Our target was the thiamine biosynthesis protein ThiS, from Pseudomonadota: MRVIFKLYASLGQYLPAEAEDHQVALKVAEGTSPAQLLEQQGVPQAEVHLVLVNGVFIPPGQRNQPLTEGDELAVWPAVAGG

We began with this nanobody: DVQLVESGGGLVQPGGSLRLSCAASGRTFSLYQLGWFRQAPGKEREFIGAIILEYDSSYYALSEKGRFTISRDNSKNTLYLQMNSLRPEDTAVYYCAASTQFSYAAEDYDYWGQGTLVTVSS

Backbone model:
């Protein structure tokens, strides 16, 4: 399945080289969750704070629920800098 | 400092719509998010959603999916909350808030408006 993966602020460092405008289209296994995708892309859990799926905030306890085809996963740290 | 002033609250019938406004002024350049919260009588303050200012990207609490829309007027530093399909349980004081963090938690919002009352009743 395909998902749009977006990393913002300091998390942008974990995007692959082909990413543009904070995002990249990824092909992932069916049933991949936000937590699994972040792990697969090497994003440290300690740096993850806001997790959005299609503009909806996903609380930490619900990040193991599967994504669906065409979902947009966007992730921010707690602070932008400093 | 930052000042936030809400407006647009009032009485509305069930199934109706209402648009709230929040005028932000002062030292707004340090803000990361503007958000909406609400508090019904005897309940704790509830996060509705926010806009991330740098990216002009809105996001919402899971419970408010589909009925509420957050937007802003960049030229006027005004935040909007469009509420549709209103229900009696939406009756609350609605607060505009501002944060210097990326957060959904009320304790991470540094600046608050006075609130505007929305009553949904026939």
């Amino acid at each position: 399945m395909r998902v749009i993966f977006k990393l913002y602020a300091s998390l942008g460092q974990y995007l692959p080289a082909e990413a543009e405008d904070h995002q990249v289209a990824l092909k992932v296994a069916e049933g991949t969750s936000p937590a699994q995708l972040l792990e697969q892309q090497g994003v440290p859990q300690a740096e993850v704070h806001l997790v959005l799926v299609n503009g909806v905030f996903i609380p930490p306890g619900q990040r193991n629920q599967p994504l669906t085809e065409g979902d947009e996963l966007a992730v921010w740290p707690a602070v932008a800098g400093g | 400092d930052v000042q936030l002033v809400e407006s647009g609250g009032g009485l509305v019938q069930p199934g109706g719509s209402l648009r709230l406004s929040c005028a932000a002024s002062g030292r707004t350049f340090s803000l990361y998010q503007l958000g909406w919260f609400r508090q019904a009588p005897g309940k704790e303050r509830e996060f509705i959603g926010a806009i991330i200012l740098e990216y002009d990207s809105s996001y919402y609490a899971l419970s408010e999916k589909g009925r509420f829309t957050i937007s802003r007027d960049n030229s006027k530093n005004t935040l909007y909350l469009q509420m549709n399909s209103l229900r009696p349980e939406d009756t609350a004081v609605y607060y505009c808030a501002a944060s210097t963090q990326f957060s959904y938690a009320a304790e991470d919002y540094d600046y608050w408006g006075q609130g505007t009352l929305v009553t949904v009743s026939s």

Every structure here was predicted, and every effect on binding was a computational judgment of that structure, with nothing measured.

Our model suggested that Y59I, F102H and Y104S together severely hindered recognition of ThiS. The original aromatic residues had covered a largely hydrophobic target surface including L50, F57 and W76. The variant could not be placed reliably, perhaps because so much of that cover was gone.

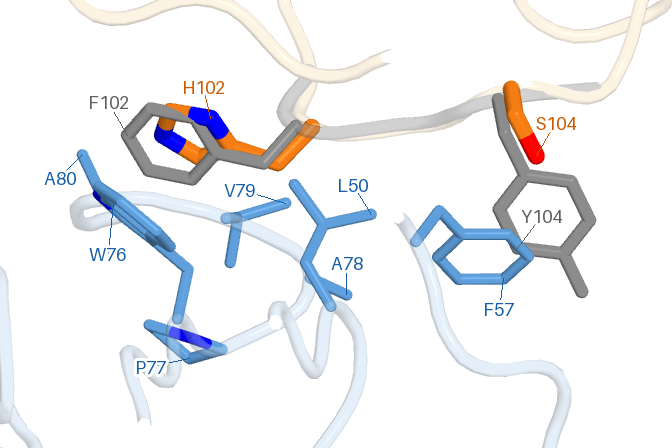
F102H and Y104S are overlaid on the parent's pose near target L50, F57 and W76, with old side chains gray, new ones orange and target residues blue. Throughout, dashed lines are the polar contacts of just the one model drawn; the description keeps to bonds found in a majority of the models.

The Y32L, I52L and F102Y variant was predicted to bind more strongly than its parent, the best design so far, and replaced it. Binder position 32 still met target A80, 52 met W76, and 102 kept its partners, while binder K65 left target V56. These contacts did not explain the gain.

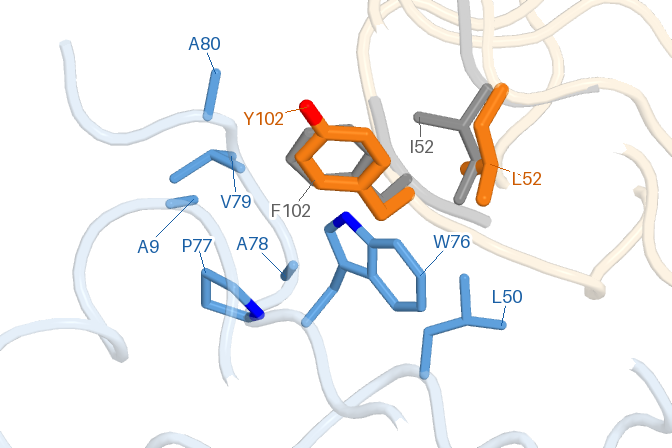
F102Y and I52L appear with target L50, W76 and A80.

The L32W, L52Y and Y55F variant was expected to lose a great deal of affinity. The old side chains had rested against target A80, W76 and Y8. Two bulkier rings may have crowded the interface, but without a trustworthy structure we could not tell.

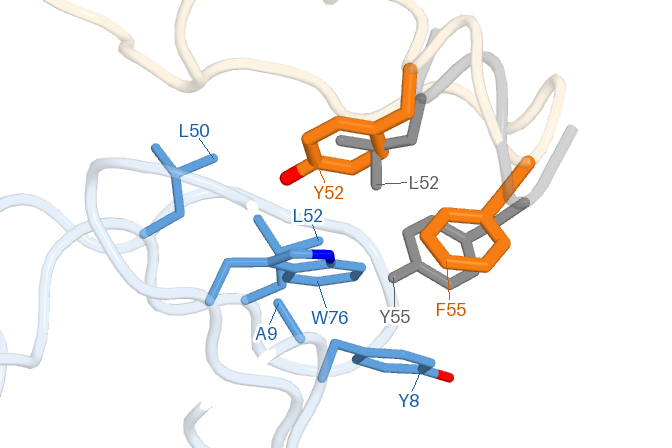
L52Y and Y55F are shown beside target Y8, L50 and W76.

Modelling indicated that Q33M with Q101W greatly impaired recognition. Binder position 33 lost its faint touch on target L50, while the tryptophan pressed against target A78 and V79, which glutamine had only grazed. Closer contact was no guarantee of improvement.

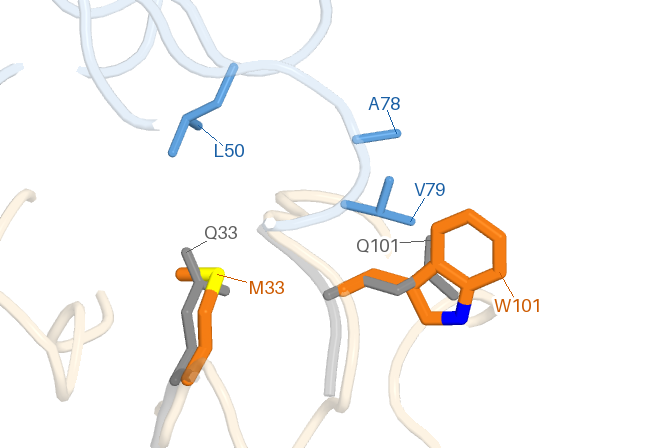
Q101W and Q33M appear with target L50, A78 and V79.

The S57I variant showed stronger predicted binding and became the parent. Serine had had no stable partner, whereas isoleucine lay against target Y8 and W76. A branched hydrocarbon probably helped by shielding those rings from water.

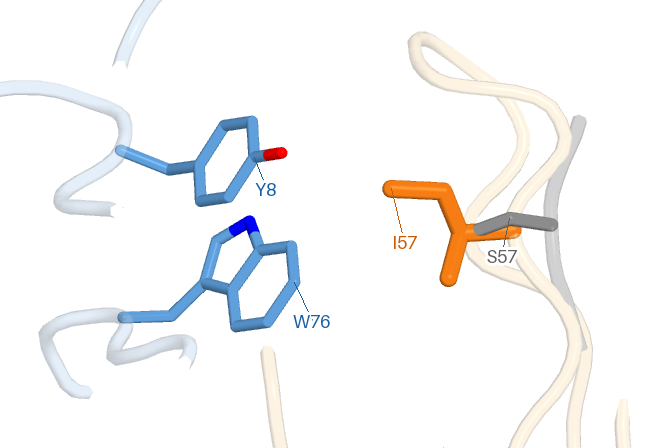
S57I is shown with target Y8 and W76.

The S103I variant was computed to keep roughly the parent's affinity, and was not retained. Like serine, isoleucine merely brushed target H49, so here the extra hydrocarbon apparently found little to bury.

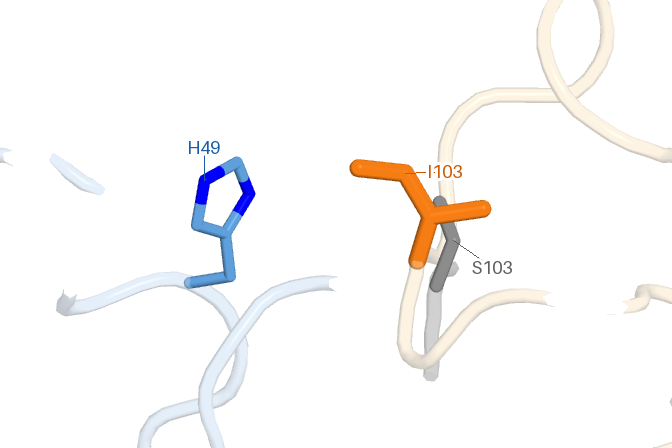
S103I is drawn beside target H49.

Our model suggested that Y102W left recognition about the same, so tyrosine stayed. Tryptophan reached target A9 and P77 but gave up packing with L50 and A78 and a backbone hydrogen bond to H49. Binder I57 also left target Y8. Gains and losses may have cancelled.

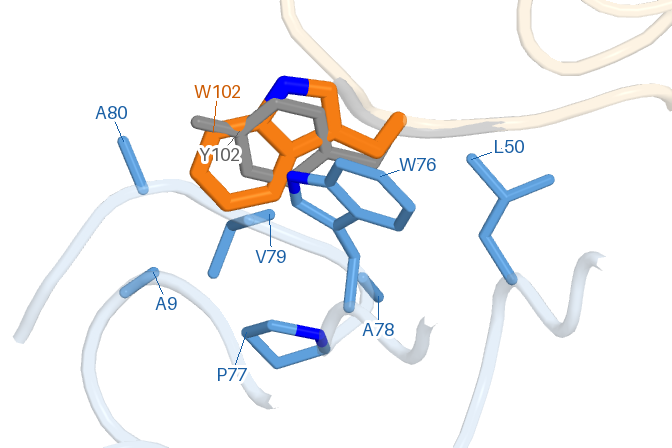
Y102W appears among target A9, L50, W76 and P77.

The Y55S variant was predicted to bind far more weakly than the parent. Tyrosine had leaned on target Y8 and W76, while serine held no lasting contact, presumably being too short and polar. Binder Y59 and L62 also lost target G55 and P59, respectively.

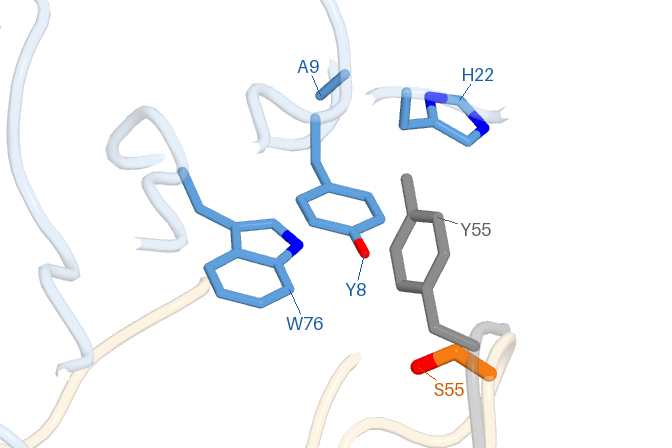
Y55S is shown with target Y8, H22 and W76.

The L31S, S58T and D110I variant lost affinity in the prediction. All three positions had marginal target contact at most, before and after. Elsewhere, binder L32 left target A80, and binder Y102 traded packing on target A78 for A9 and P77. The cause remained unclear.

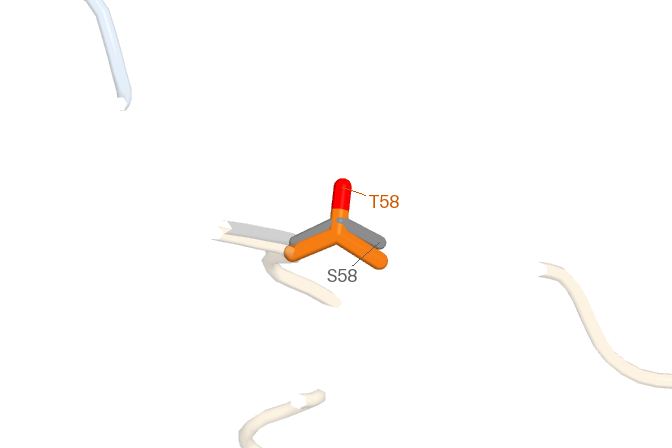
S58T is shown with no target residue near enough to draw.

Modelling suggested that Y59F, Y102F and Y104R together sharply hindered recognition. Most contacts survived, although binder position 102 no longer packed against target A78, nor binder L62 against target P59. Losing the hydroxyls or placing a charge beside hydrophobic target F57 might have been responsible.

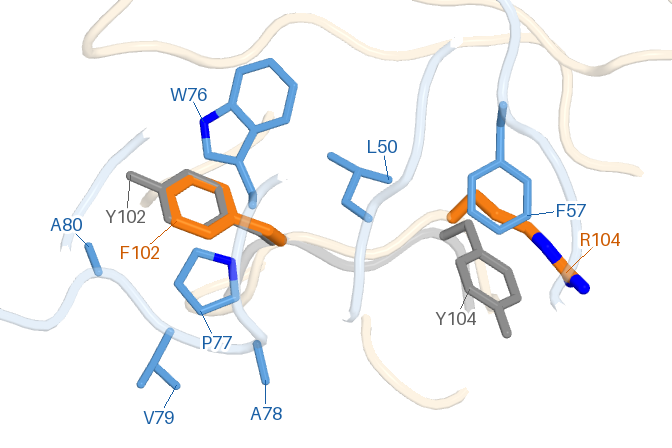
Y102F and Y104R appear with target L50, F57 and A78.

The Y55A variant was expected to bind more weakly than the parent. Alanine only skimmed target Y8 and W76, where tyrosine had sat firmly. The penalty was milder than with serine, but again suggested that a small side chain could not replace the ring.

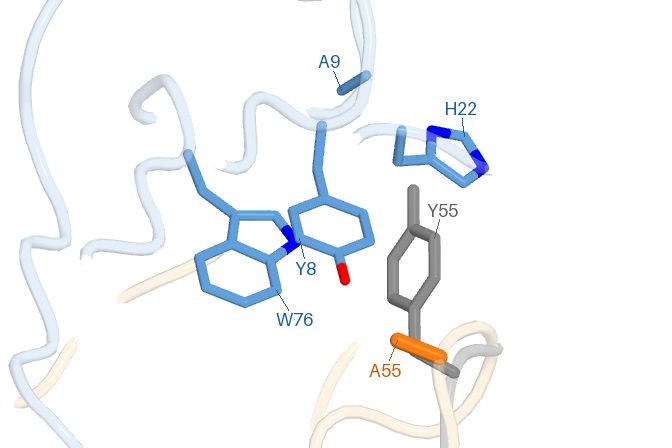
Y55A is drawn near target Y8, H22 and W76.

The L32I and Q101L variant kept about the same modelled affinity, and the parent stood. Isoleucine met target A80 as leucine had, and binder L101 only grazed target A78 and V79, adding little to glutamine's light touch on A78.

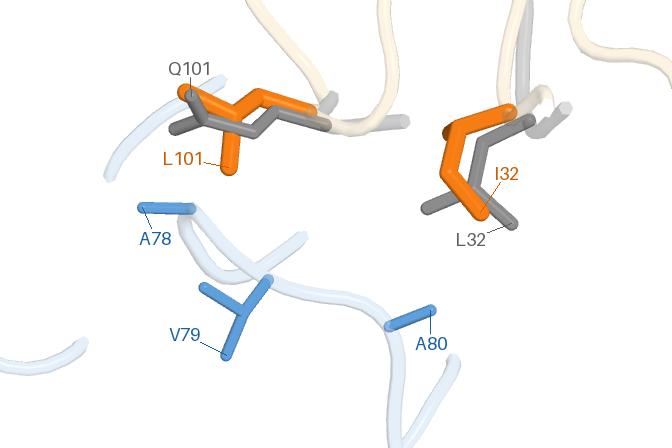
L32I and Q101L appear beside target A78, V79 and A80.

Our model suggested that L52V with Q101F enhanced recognition, and both mutations were carried forward. Valine released target L50 but kept W76, while phenylalanine settled against target V79, which glutamine had missed. Binder Y55 gained target H22, and binder Y102 gained target A9 and P77. The pair may have let neighbouring rings seat better, though neither mutation was tested alone.

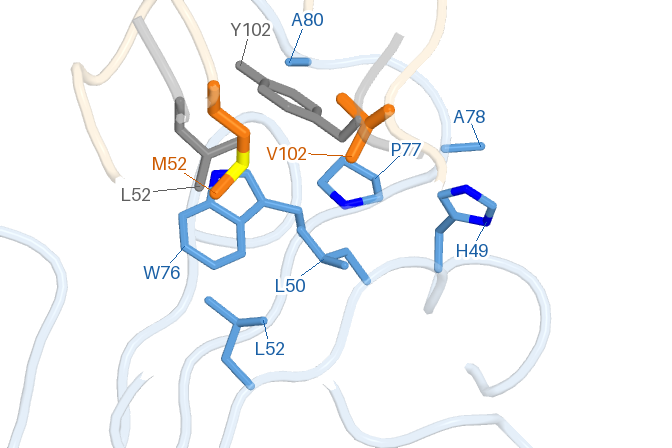
Y102V and L52M are shown with target H49, L50 and W76.

That last description ran one variant ahead of the order in which they were tried. Just before it, and against the same parent, the L52M and Y102V variant was predicted to bind far more weakly. Methionine kept leucine's contacts with target L50 and W76. Valine retained target L50 and the backbone hydrogen bond to H49, but lost tyrosine's hold on W76 and A78 through A80, probably for lack of reach. The parent from here on was therefore the variant with L52V and Q101F.

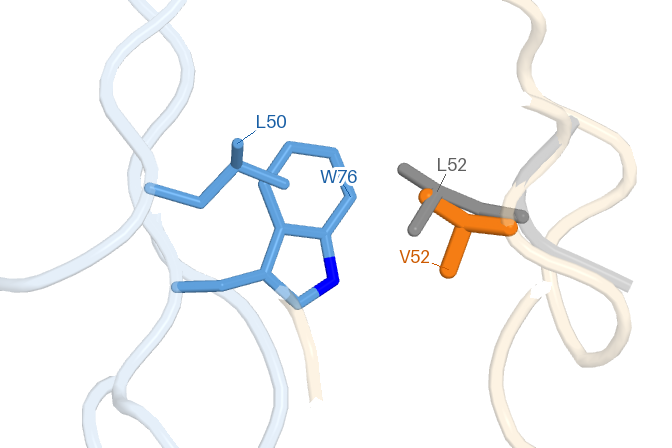
L52V is shown with target L50 and W76.

The Y55N variant was computed to lose affinity. Tyrosine had packed against target Y8, H22 and W76 and formed a hydrogen bond to the backbone of A9. Asparagine only brushed Y8 and W76, so a polar group without the ring's reach seemed insufficient.

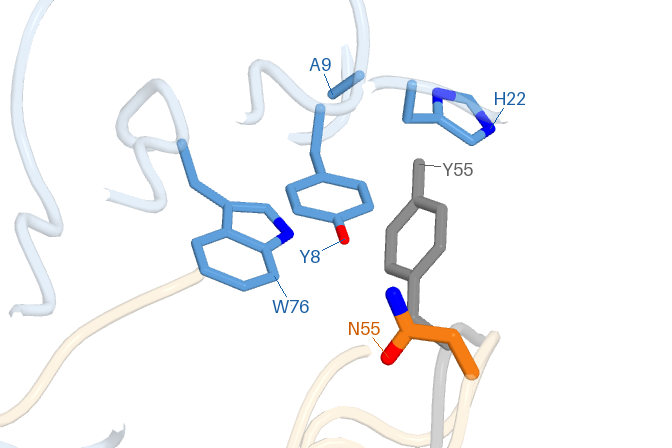
Y55N appears with target Y8, A9, H22 and W76.

Modelling indicated that Y59F with Y102W hindered recognition. Phenylalanine kept tyrosine's partners, and tryptophan lost only the packing against target A78, while new contacts formed elsewhere, so contacts explained little. Y102W alone had been neutral, which cast suspicion on the missing hydroxyl at binder position 59, although the parent had since changed.

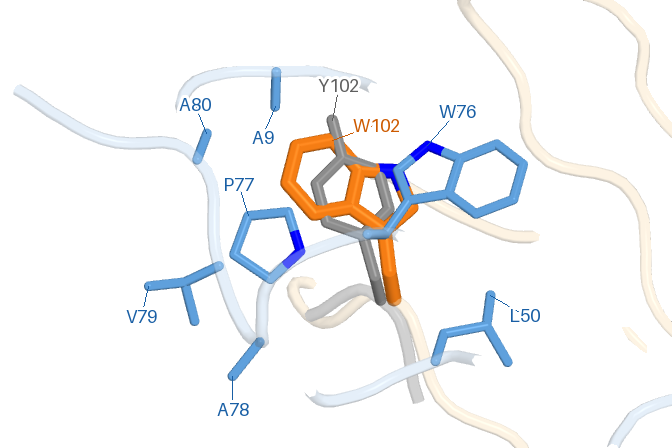
Y102W is drawn among target A9, L50, W76 and A78.

The Q33L and Y59T variant showed much weaker predicted binding than the parent. Binder Y59 had spanned target L50, L52, G55 and F57, whereas threonine packed only against target L52 and hydrogen-bonded to the G55 backbone. That bond probably could not repay the lost hydrophobic cover, though binder position 33 also lost its slight contact with target L50.

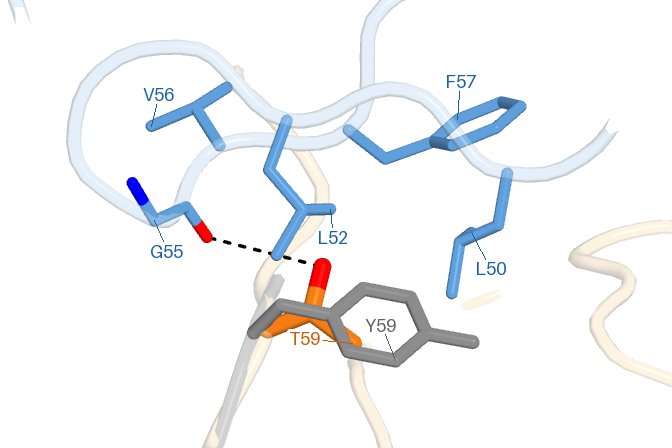
Y59T is shown with target L50, L52, G55 and F57.

The V52A, I57H and Y102A variant was expected to lose much of its affinity. All three original side chains had touched target W76, and the variant yielded no dependable binding geometry. Shrinking two and making the third polar plausibly dismantled the hydrophobic cluster around that ring.

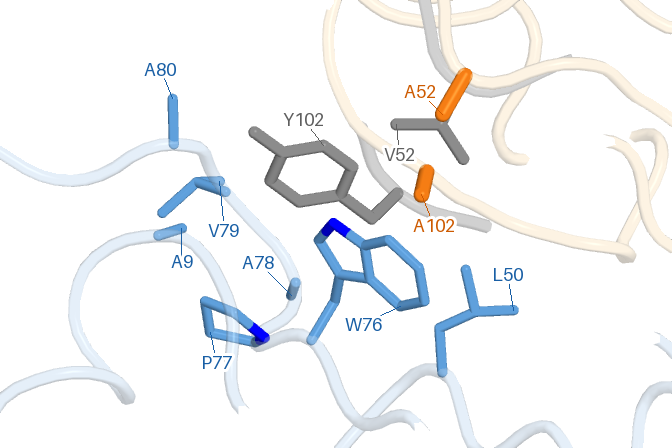
Y102A and V52A are overlaid on the parent's pose near target L50, W76 and V79.

The best design overall carried Y32L, I52V, S57I, Q101F and F102Y, and ranked far above the start in predicted binding, with a confidently modelled interface: DVQLVESGGGLVQPGGSLRLSCAASGRTFSLLQLGWFRQAPGKEREFIGAIVLEYDISYYALSEKGRFTISRDNSKNTLYLQMNSLRPEDTAVYYCAASTFYSYAAEDYDYWGQGTLVTVSS

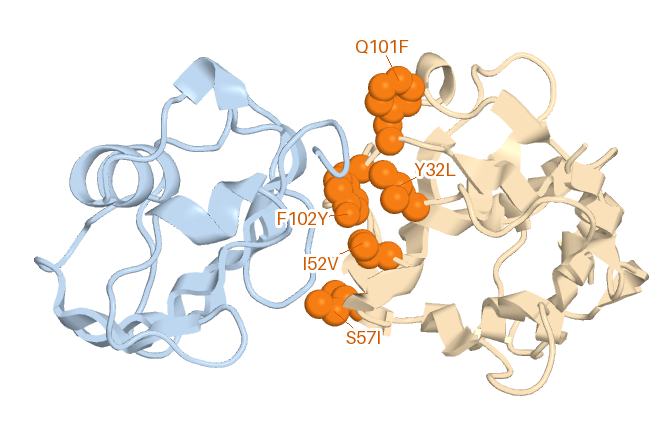
The whole complex shows the target in pale blue and the binder in pale orange, with side chains that differ from the start as orange spheres.

So what did ThiS want from a binder? The predictions favored hydrophobic cover around target W76, supplied by aliphatic side chains at binder positions 52 and 57 and by tyrosine at 55, with the latter two also reaching target Y8. They favored a large aromatic at binder position 102, tyrosine or in one setting tryptophan, lying along target W76 through A80. Binder L32 and F101 added nonpolar contact at target V79, though neither was tested alone.

On the neighbouring surface, the favored design kept binder Y59 across target L50, L52 and F57, binder Y104 against F57, and binder L62 against target V56 and P59. Binder Y60 made backbone hydrogen bonds with target G55 and F57.

The predictions argued most directly against small side chains at binder position 55. Combined mutations also warned against shrinking 102 or replacing binder Q33, Y59 or Y104. Added hydrophobicity brought no predicted benefit where, as at binder position 103, it scarcely reached the target.